Researcher: The target is a HicB family antitoxin from Campylobacter, and the starting design is a 64-residue minibinder.

Target: MKDLEYYLNLPYKIEIEKIPENDGGGYCAMMPEFKGTALFWGDGKSEVEALKDLKLAFKSALTGLIESGKKIPEPKAKTDKTKSIAITLKQSVIDRIDRHAKELGISRSALIFKGMDSYLNNVMKA

Starting binder: EDYQTKFRKIMRKLKKKFVKNEKQRFFLFFEGEREIEVVFENFSKKDIKEFLKLLKEEMKRLFN

A model of the two together, with the target as the first chain:
């Protein structure tokens, strides 16, 4: 079960931007991984104040997302790097994968990942 | 500029106008590309109504 504490401790990216005076000035802190899911941000006269405001906004937004049962994005792991592996599959399985990958406009590797990710999520209920 | 960037600018203006203290907060959930849900904490019904009226007007300009 993933609760508020779980998400608060994940290593989300934070971006801090100095805002032109024409747009109100000051600093804006935001979390780019939430783009498309929720809009919240912090404002301040300094980077530190904007970050402090963001932390409060983040807690509020997470609480609302959890209560609403919405899917919450998770950040990529810092050491999550792509590695090459070799696998052996029956030719008929390879052919089926390649047909569907072509239909979707993605690589063989991308389709294999999507399939395994879907299976693991269903088995793990995560 | 994409839709969400333009929308963030509008919402920053509205936050500056309506949020008076640390206990007043709002945030939005996105439902697909065109639907939003705005959640308000510690705002009066009058302020919420005024906020939504201005948001609707800004959204009309954005899509015209």
């Amino acid at each position: 079960m993933k609760d508020l504490e779980y998400y608060l401790n994940l290593p989300y990216k934070i971006e801090i931007e100095k805002i032109p005076e024409n747009d109100g000035g000051g600093y804006c802190a935001m979390m780019p991984e939430f783009k498309g899911t929720a809009l919240f941000w912090g404002d301040g006269k300094s980077e530190v104040e904007a970050l402090k405001d963001l932390k409060l906004a983040f807690k509020s937004a997470l609480t609302g997302l959890i209560e609403s049962g919405k899917k919450i994005p998770e950040p990529k792991a810092k050491t999550d790097k792509t590695k090459s592996i070799a696998i052996t599959l029956k030719q008929s399985v390879i052919d089926r994968i390649d047909r569907h990958a072509k239909e979707l406009g993605i690589s063989r590797s991308a389709l294999i990942f999507k399939g395994m990710d879907s299976y693991l999520n269903n088995v793990m209920k995560a | 500029e994409d839709y969400q960037t333009k929308f963030r600018k509008i919402m920053r203006k509205l936050k500056k106008k309506f949020v008076k203290n640390e206990k007043q907060r709002f945030f939005l959930f996105f439902e697909g590309e065109r639907e939003i849900e705005v959640v308000f904490e510690n705002f009066s019904k009058k302020d919420i109504k005024e906020f939504l009226k201005l948001l609707k007007e800004e959204m009309k300009r954005l899509f015209n």

How does the binder sit?

Modeller: Mainly on its first helix and first strand. The helix lies across the target's Leu39 and Trp41 and forms salt bridges to its Asp43 and Asp53. In the strand, binder Leu28 and Phe30 make backbone hydrogen bonds with target Leu39 and Thr37, while binder Phe27 and Phe29 rest against a target helix. All structures and outcomes here are computed predictions, judged at the interface, and none is measured.

Researcher: Each step builds on the best design so far, the parent. What does the swap F7L do in the binder's first helix?

Modeller: It is predicted to bind far better, and becomes the parent. Leucine touches target Leu39 just as phenylalanine does, while binder Phe29 loses contact with target Ala38. The smaller side chain may fit more comfortably, but the contacts don't explain so large a gain.

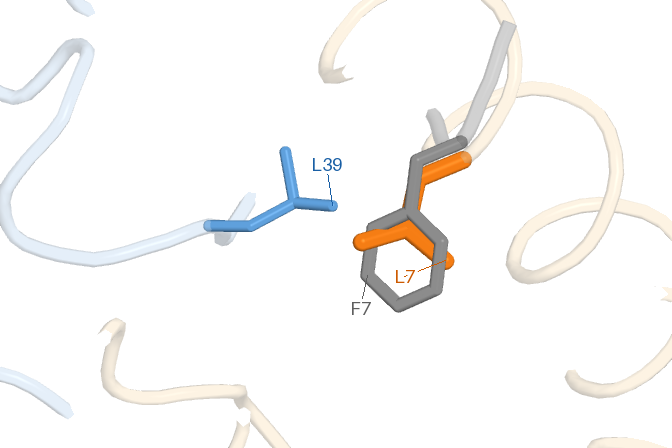
F7L beside target Leu39, with the old side chain in gray, the new one in orange and the target in blue. Only one of the repeated predictions is pictured each time, with dashes for its possible hydrogen bonds; some don't hold up in repeat predictions, and the text doesn't count them.

Researcher: What about R25N with L28F, in the first strand?

Modeller: That variant is far less likely to bind, by the model, and is dropped. In the parent, binder Arg25 pairs with target Asp53 and lies against Leu56 and Ala57, while binder Leu28 holds target Leu39. The variant cannot be placed reliably. A lost charge or a crowding ring could be responsible.

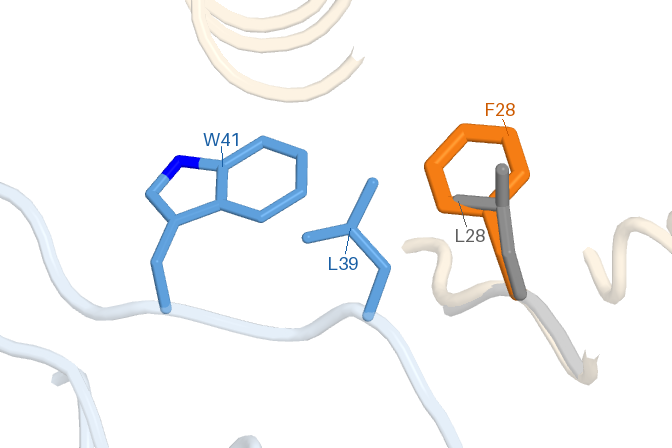
L28F with target Leu39 and Trp41.

Researcher: And M11G, in the first helix?

Modeller: It scores above the parent and is carried forward. Methionine leans on target Trp41, whereas glycine only grazes it. Binder Arg8 now reaches that tryptophan, and binder Phe29 regains target Ala38. Removing the side chain may give the helix room to settle around the large ring.

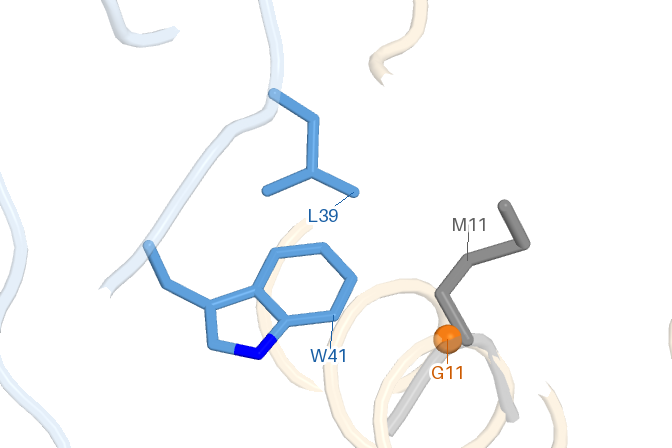
M11G with target Leu39 and Trp41.

Researcher: How does D2E fare, in the loop before that helix?

Modeller: It is expected to reduce affinity, so aspartate stays. Binder Asp2 forms a salt bridge with target Lys35, but glutamate finds no lasting partner. The charge is unchanged, which suggests that side-chain length matters here.

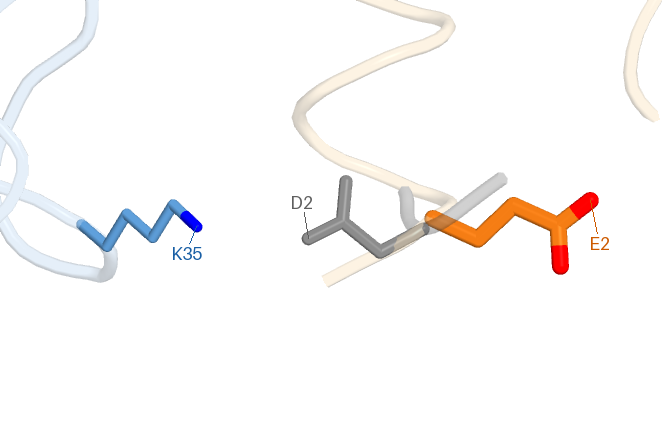
D2E with target Lys35.

Researcher: Suppose K15A in the helix comes with F29E in the strand.

Modeller: The pair is predicted to bind worse and is set aside. Alanine gives up binder Lys15's contact with target Trp41 and its salt bridges to Asp43 and Asp53. Binder Glu29 keeps target Leu65 and Lys70 and adds a hydrogen bond to Ser68, but loses Ala38 and Gly64. Binder Arg12 also loses its hydrogen bonds to the target backbone. Either swap could account for the result.

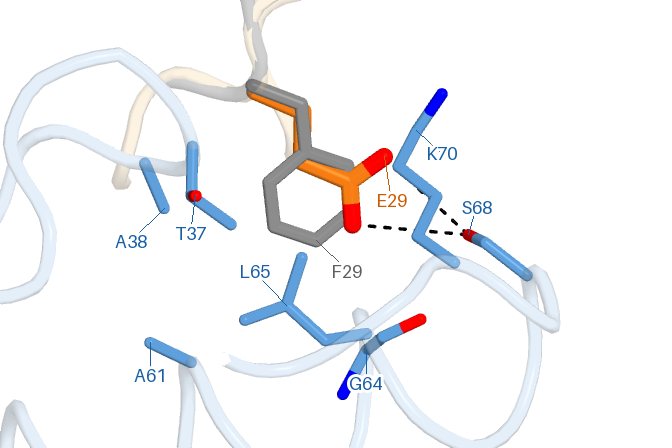
F29E among target Ala38, Gly64, Leu65, Ser68 and Lys70.

Researcher: What happens with F26S, in the first strand?

Modeller: It scores far below the parent, which stands. Binder Phe26 sits against target Trp41, and serine makes no stable contact. A small polar group probably cannot replace the ring as cover for that broad, mostly nonpolar surface.

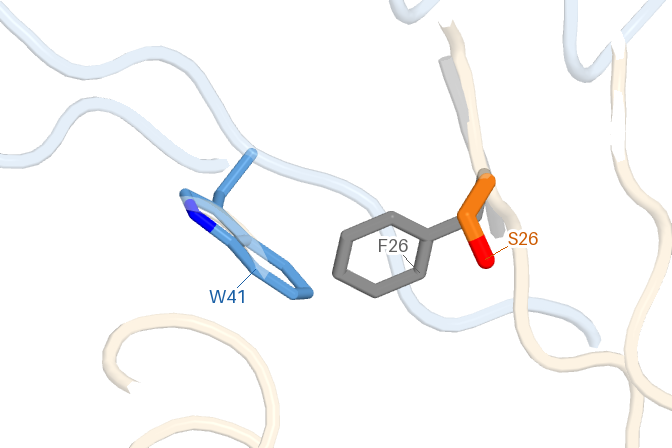
F26S with target Trp41.

Researcher: Back in the helix, what about G11Q?

Modeller: It is predicted to bind far worse, so glycine remains. Where binder Gly11 just brushes target Trp41, glutamine leaves the complex with no dependable arrangement. Since methionine is tolerated and glycine is preferred, I infer that bulk has a cost here and buried polar bulk a much greater one.

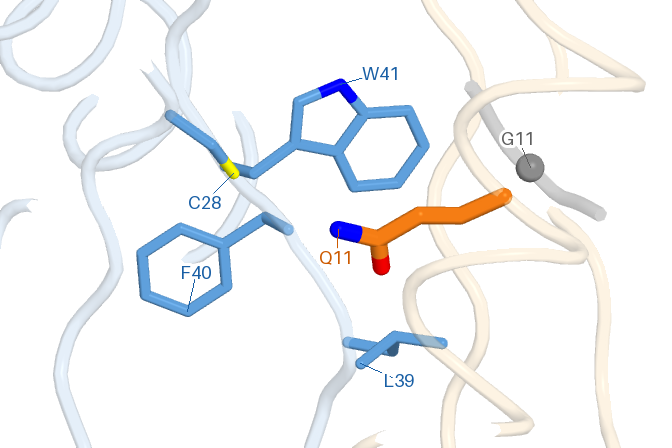
G11Q with target Cys28, Leu39, Phe40 and Trp41.

Researcher: And L7F, restoring the original residue now that the binder has Gly11?

Modeller: It is expected to hurt, and leucine is kept. Binder Leu7 nestles against target Leu39, which the phenylalanine hardly reaches. Leucine is thus favored with either methionine or glycine a helical turn away, perhaps because of its shape.

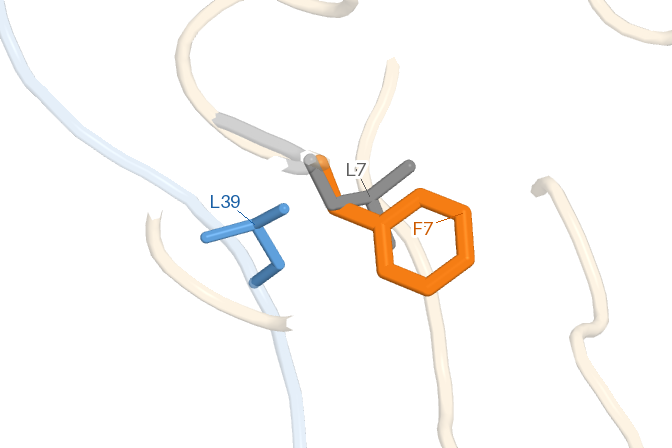
L7F with target Leu39.

Researcher: What does F27S do in the strand?

Modeller: It makes the design less likely to bind, by the model, and is not kept. Binder Phe27 spans Ser60, Ala61 and Gly64 on the target helix, while serine touches only Ala61. Binder Phe29 picks up that alanine too, but binder Leu28 loses its packing against target Leu39. These small target residues seem to leave a shallow surface that a ring covers well.

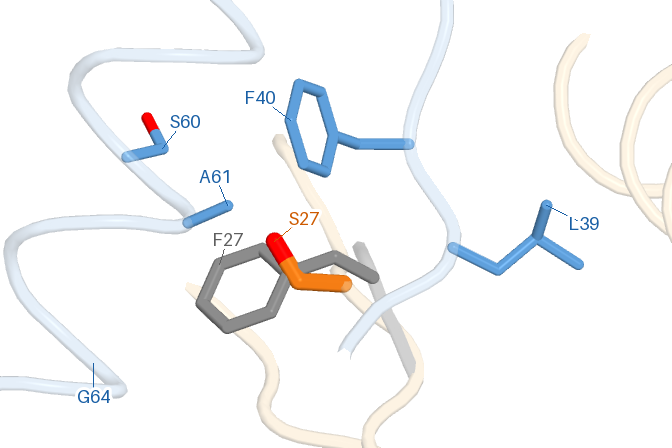
F27S with target Leu39, Ser60, Ala61 and Gly64.

Researcher: How about reversing charges, with R8E in the helix and E31K in the strand?

Modeller: Together they are expected to reduce affinity, so neither is adopted. Binder Arg8 lies along target Met30, Leu39 and Trp41, of which glutamate keeps only Leu39. Binder Glu31's salt bridge to target Lys70 gives way to a glancing contact between like charges. Binder Arg12 also lets go of target Ile19, Asp23 and Gly25. The effects of the two swaps can't be separated.

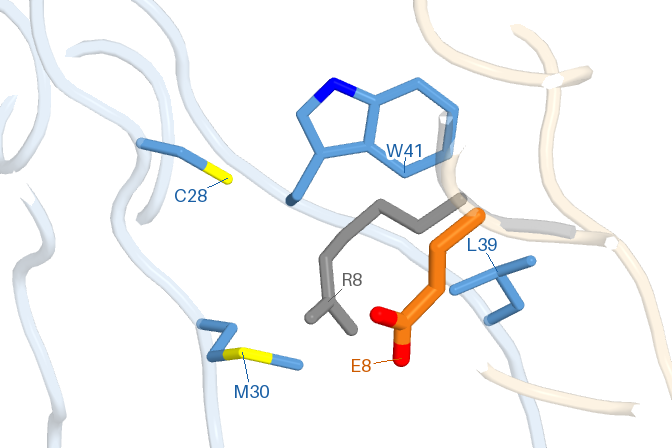
R8E with target Cys28, Met30, Leu39 and Trp41.

Researcher: And F27N, in the strand?

Modeller: It scores below the parent, so phenylalanine stays. Asparagine trades the ring's coverage of target Ser60, Ala61 and Gly64 for a hydrogen bond to Ser60. Binder Phe29 gains target Ala61 and loses Lys70. As with serine, a small polar side chain appears to be a poor substitute for broad packing.

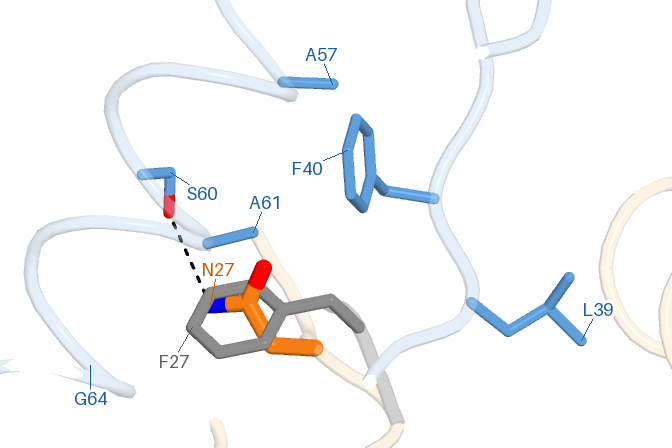
F27N with target Ala57, Ser60, Ala61 and Gly64.

Researcher: What about Q4Y, near the start of the helix?

Modeller: It is predicted to bind about as well as the parent, which is retained. Both side chains touch target Lys35 and Leu39, and the hydrogen bond to the target backbone moves from Gly36 to Ala38. That looks like an even exchange.

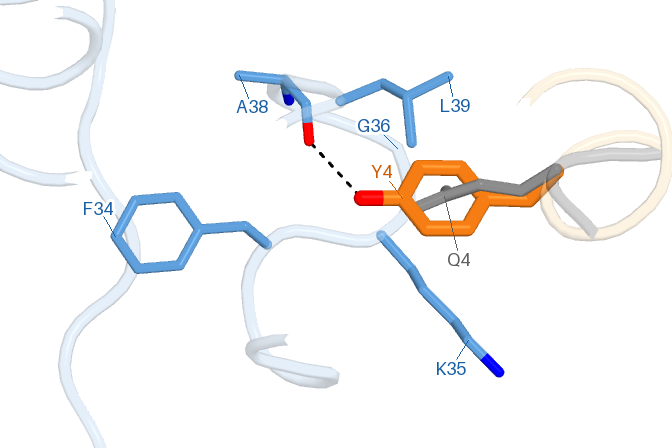
Q4Y with target Lys35, Gly36, Ala38 and Leu39.

Researcher: Take D2W in the opening loop with F30L in the strand.

Modeller: The combination is expected to hurt, and the parent stands. Tryptophan has no settled contact in place of the salt bridge to target Lys35, although binder Glu1 takes over that pairing. Binder Leu30 keeps the backbone bond to target Thr37 and still touches Gly36 through Ala38, but misses Leu39. Binder Phe29 also loses target Ala38. Thinner packing may contribute, though neither swap is tested alone.

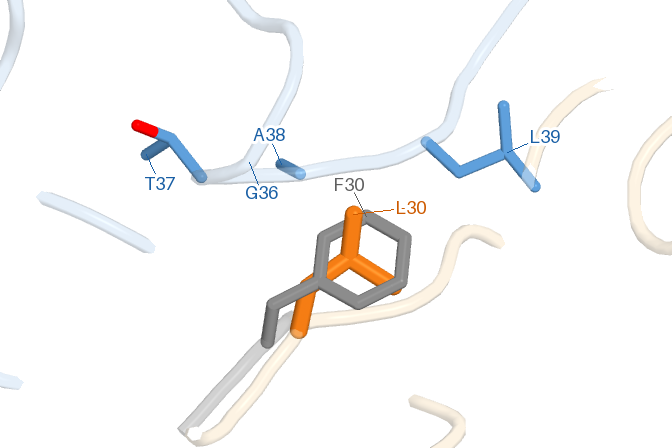
F30L with target Gly36, Thr37, Ala38 and Leu39.

Researcher: How does R25Y fare, early in the strand?

Modeller: It is predicted to bind worse and is discarded. Tyrosine meets target Ser60, giving up arginine's salt bridge to target Asp53 and its contacts with Leu56 and Ala57. This spot probably suits a long, positive side chain that can lie along the target helix and reach the acid.

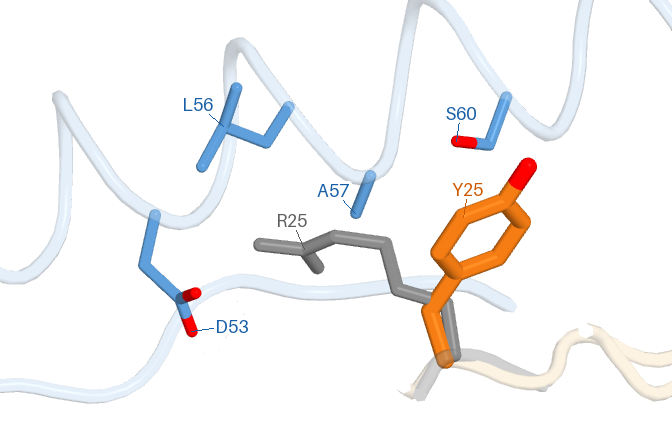
R25Y with target Asp53, Leu56, Ala57 and Ser60.

Researcher: And F29I, further along the strand?

Modeller: It is expected to enhance affinity, and becomes the parent. Isoleucine keeps target Leu65 and Lys70 while giving up Ala38 and Gly64, so the contacts alone don't explain the gain. Side chains that branch close to the backbone tend to favor strands, and isoleucine may steady this one while keeping the site nonpolar.

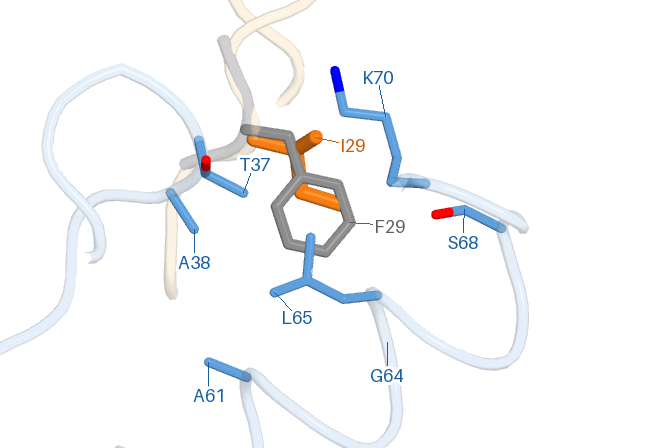
F29I among target Ala38, Gly64, Leu65 and Lys70.

Researcher: What about Q4E in the first helix with L62V in the second?

Modeller: That design is more likely to bind, by the model, and both swaps are carried forward. Like glutamine in this parent, binder Glu4 touches target Lys35 and hydrogen bonds to the backbone of Gly36. Binder position 62 has no persistent target contact with either residue. A negative charge near the lysine might help, but the contacts are unchanged and neither swap can take the credit.

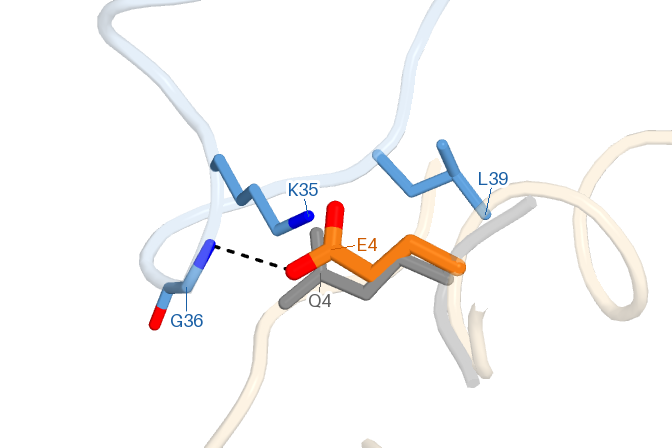
Q4E with target Lys35, Gly36 and Leu39.

Researcher: What does R12H do in the first helix?

Modeller: It scores below the parent, so arginine is kept. Binder Arg12 rests on target Ile19 and Trp41, hydrogen bonds to the backbone of Asp23 and Gly25, and forms a salt bridge with Asp43. Histidine merely touches Asp43. Being shorter and mostly uncharged, it presumably cannot do all those jobs at once.

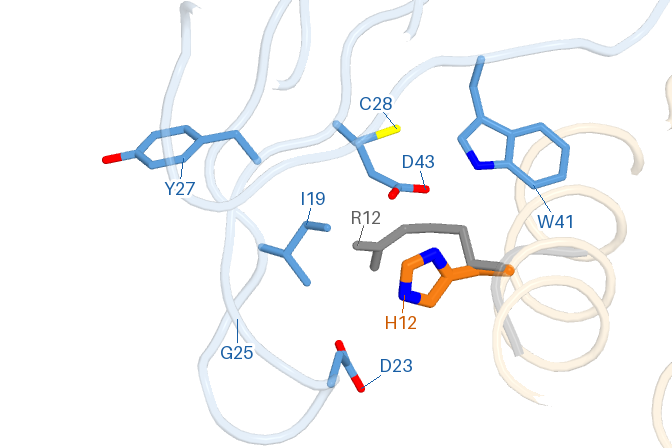
R12H with target Ile19, Asp23, Gly25, Trp41 and Asp43.

Researcher: And R12I at the same position?

Modeller: It is far less likely to bind, by the model, and arginine again stays. No trustworthy placement emerges, so there are no new contacts to read. Isoleucine's side chain can supply neither the salt bridge nor the hydrogen bonds, and may suit these polar surroundings even less than histidine does.

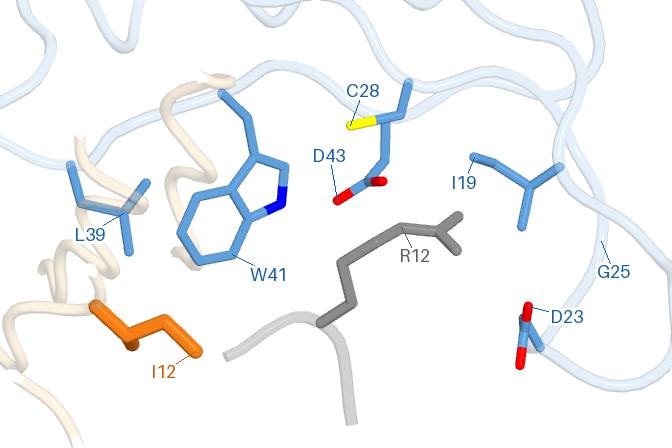
R12I laid onto the parent's pose, with target Ile19, Asp23, Gly25, Trp41 and Asp43.

Researcher: Which design comes out best overall?

Modeller: The one carrying Q4E, F7L, M11G, F29I and L62V. It is predicted to bind far better than the start, with a confidently modelled interface.

Final binder: EDYETKLRKIGRKLKKKFVKNEKQRFFLIFEGEREIEVVFENFSKKDIKEFLKLLKEEMKRVFN

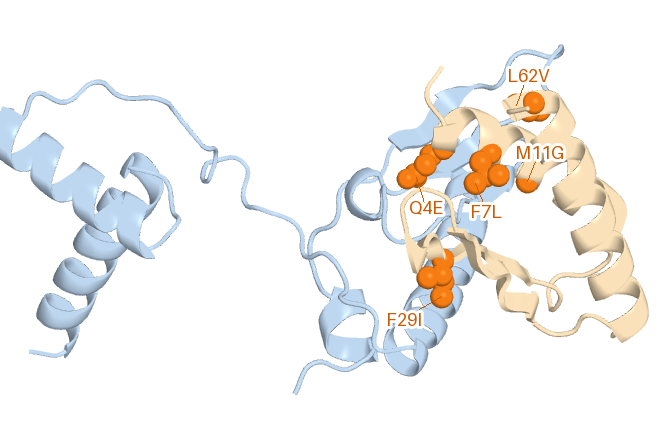
The whole final complex, with the target in pale blue, the binder in pale orange and the side chains that differ from the start as orange spheres.

Researcher: So what does this target want from a binder?

Modeller: The predictions favor well-fitted nonpolar cover for target Leu39 and Trp41, supplied by binder Leu7, Phe26, Leu28 and Phe30, with glycine leaving room at position 11. They favor a strand that pairs with the target backbone at Thr37 and Leu39 and presents binder Phe27 and Ile29 to the target helix.

Around that core, they favor long, positive side chains. Binder Arg12, Lys15 and Arg25 meet the target's acidic patch at Asp43 and Asp53, and binder Arg8 stretches across the nonpolar surface. At the edge, a short acid at binder position 2 suits target Lys35, while binder position 4 is more permissive. The case for binder Arg8, Lys15, Leu28 and Phe30 is less certain, because each changes only alongside another swap.

The predictions argue against small polar residues at binder positions 26 and 27, phenylalanine at 7, a long and especially a polar side chain at 11, and giving up the arginines at 12 and 25.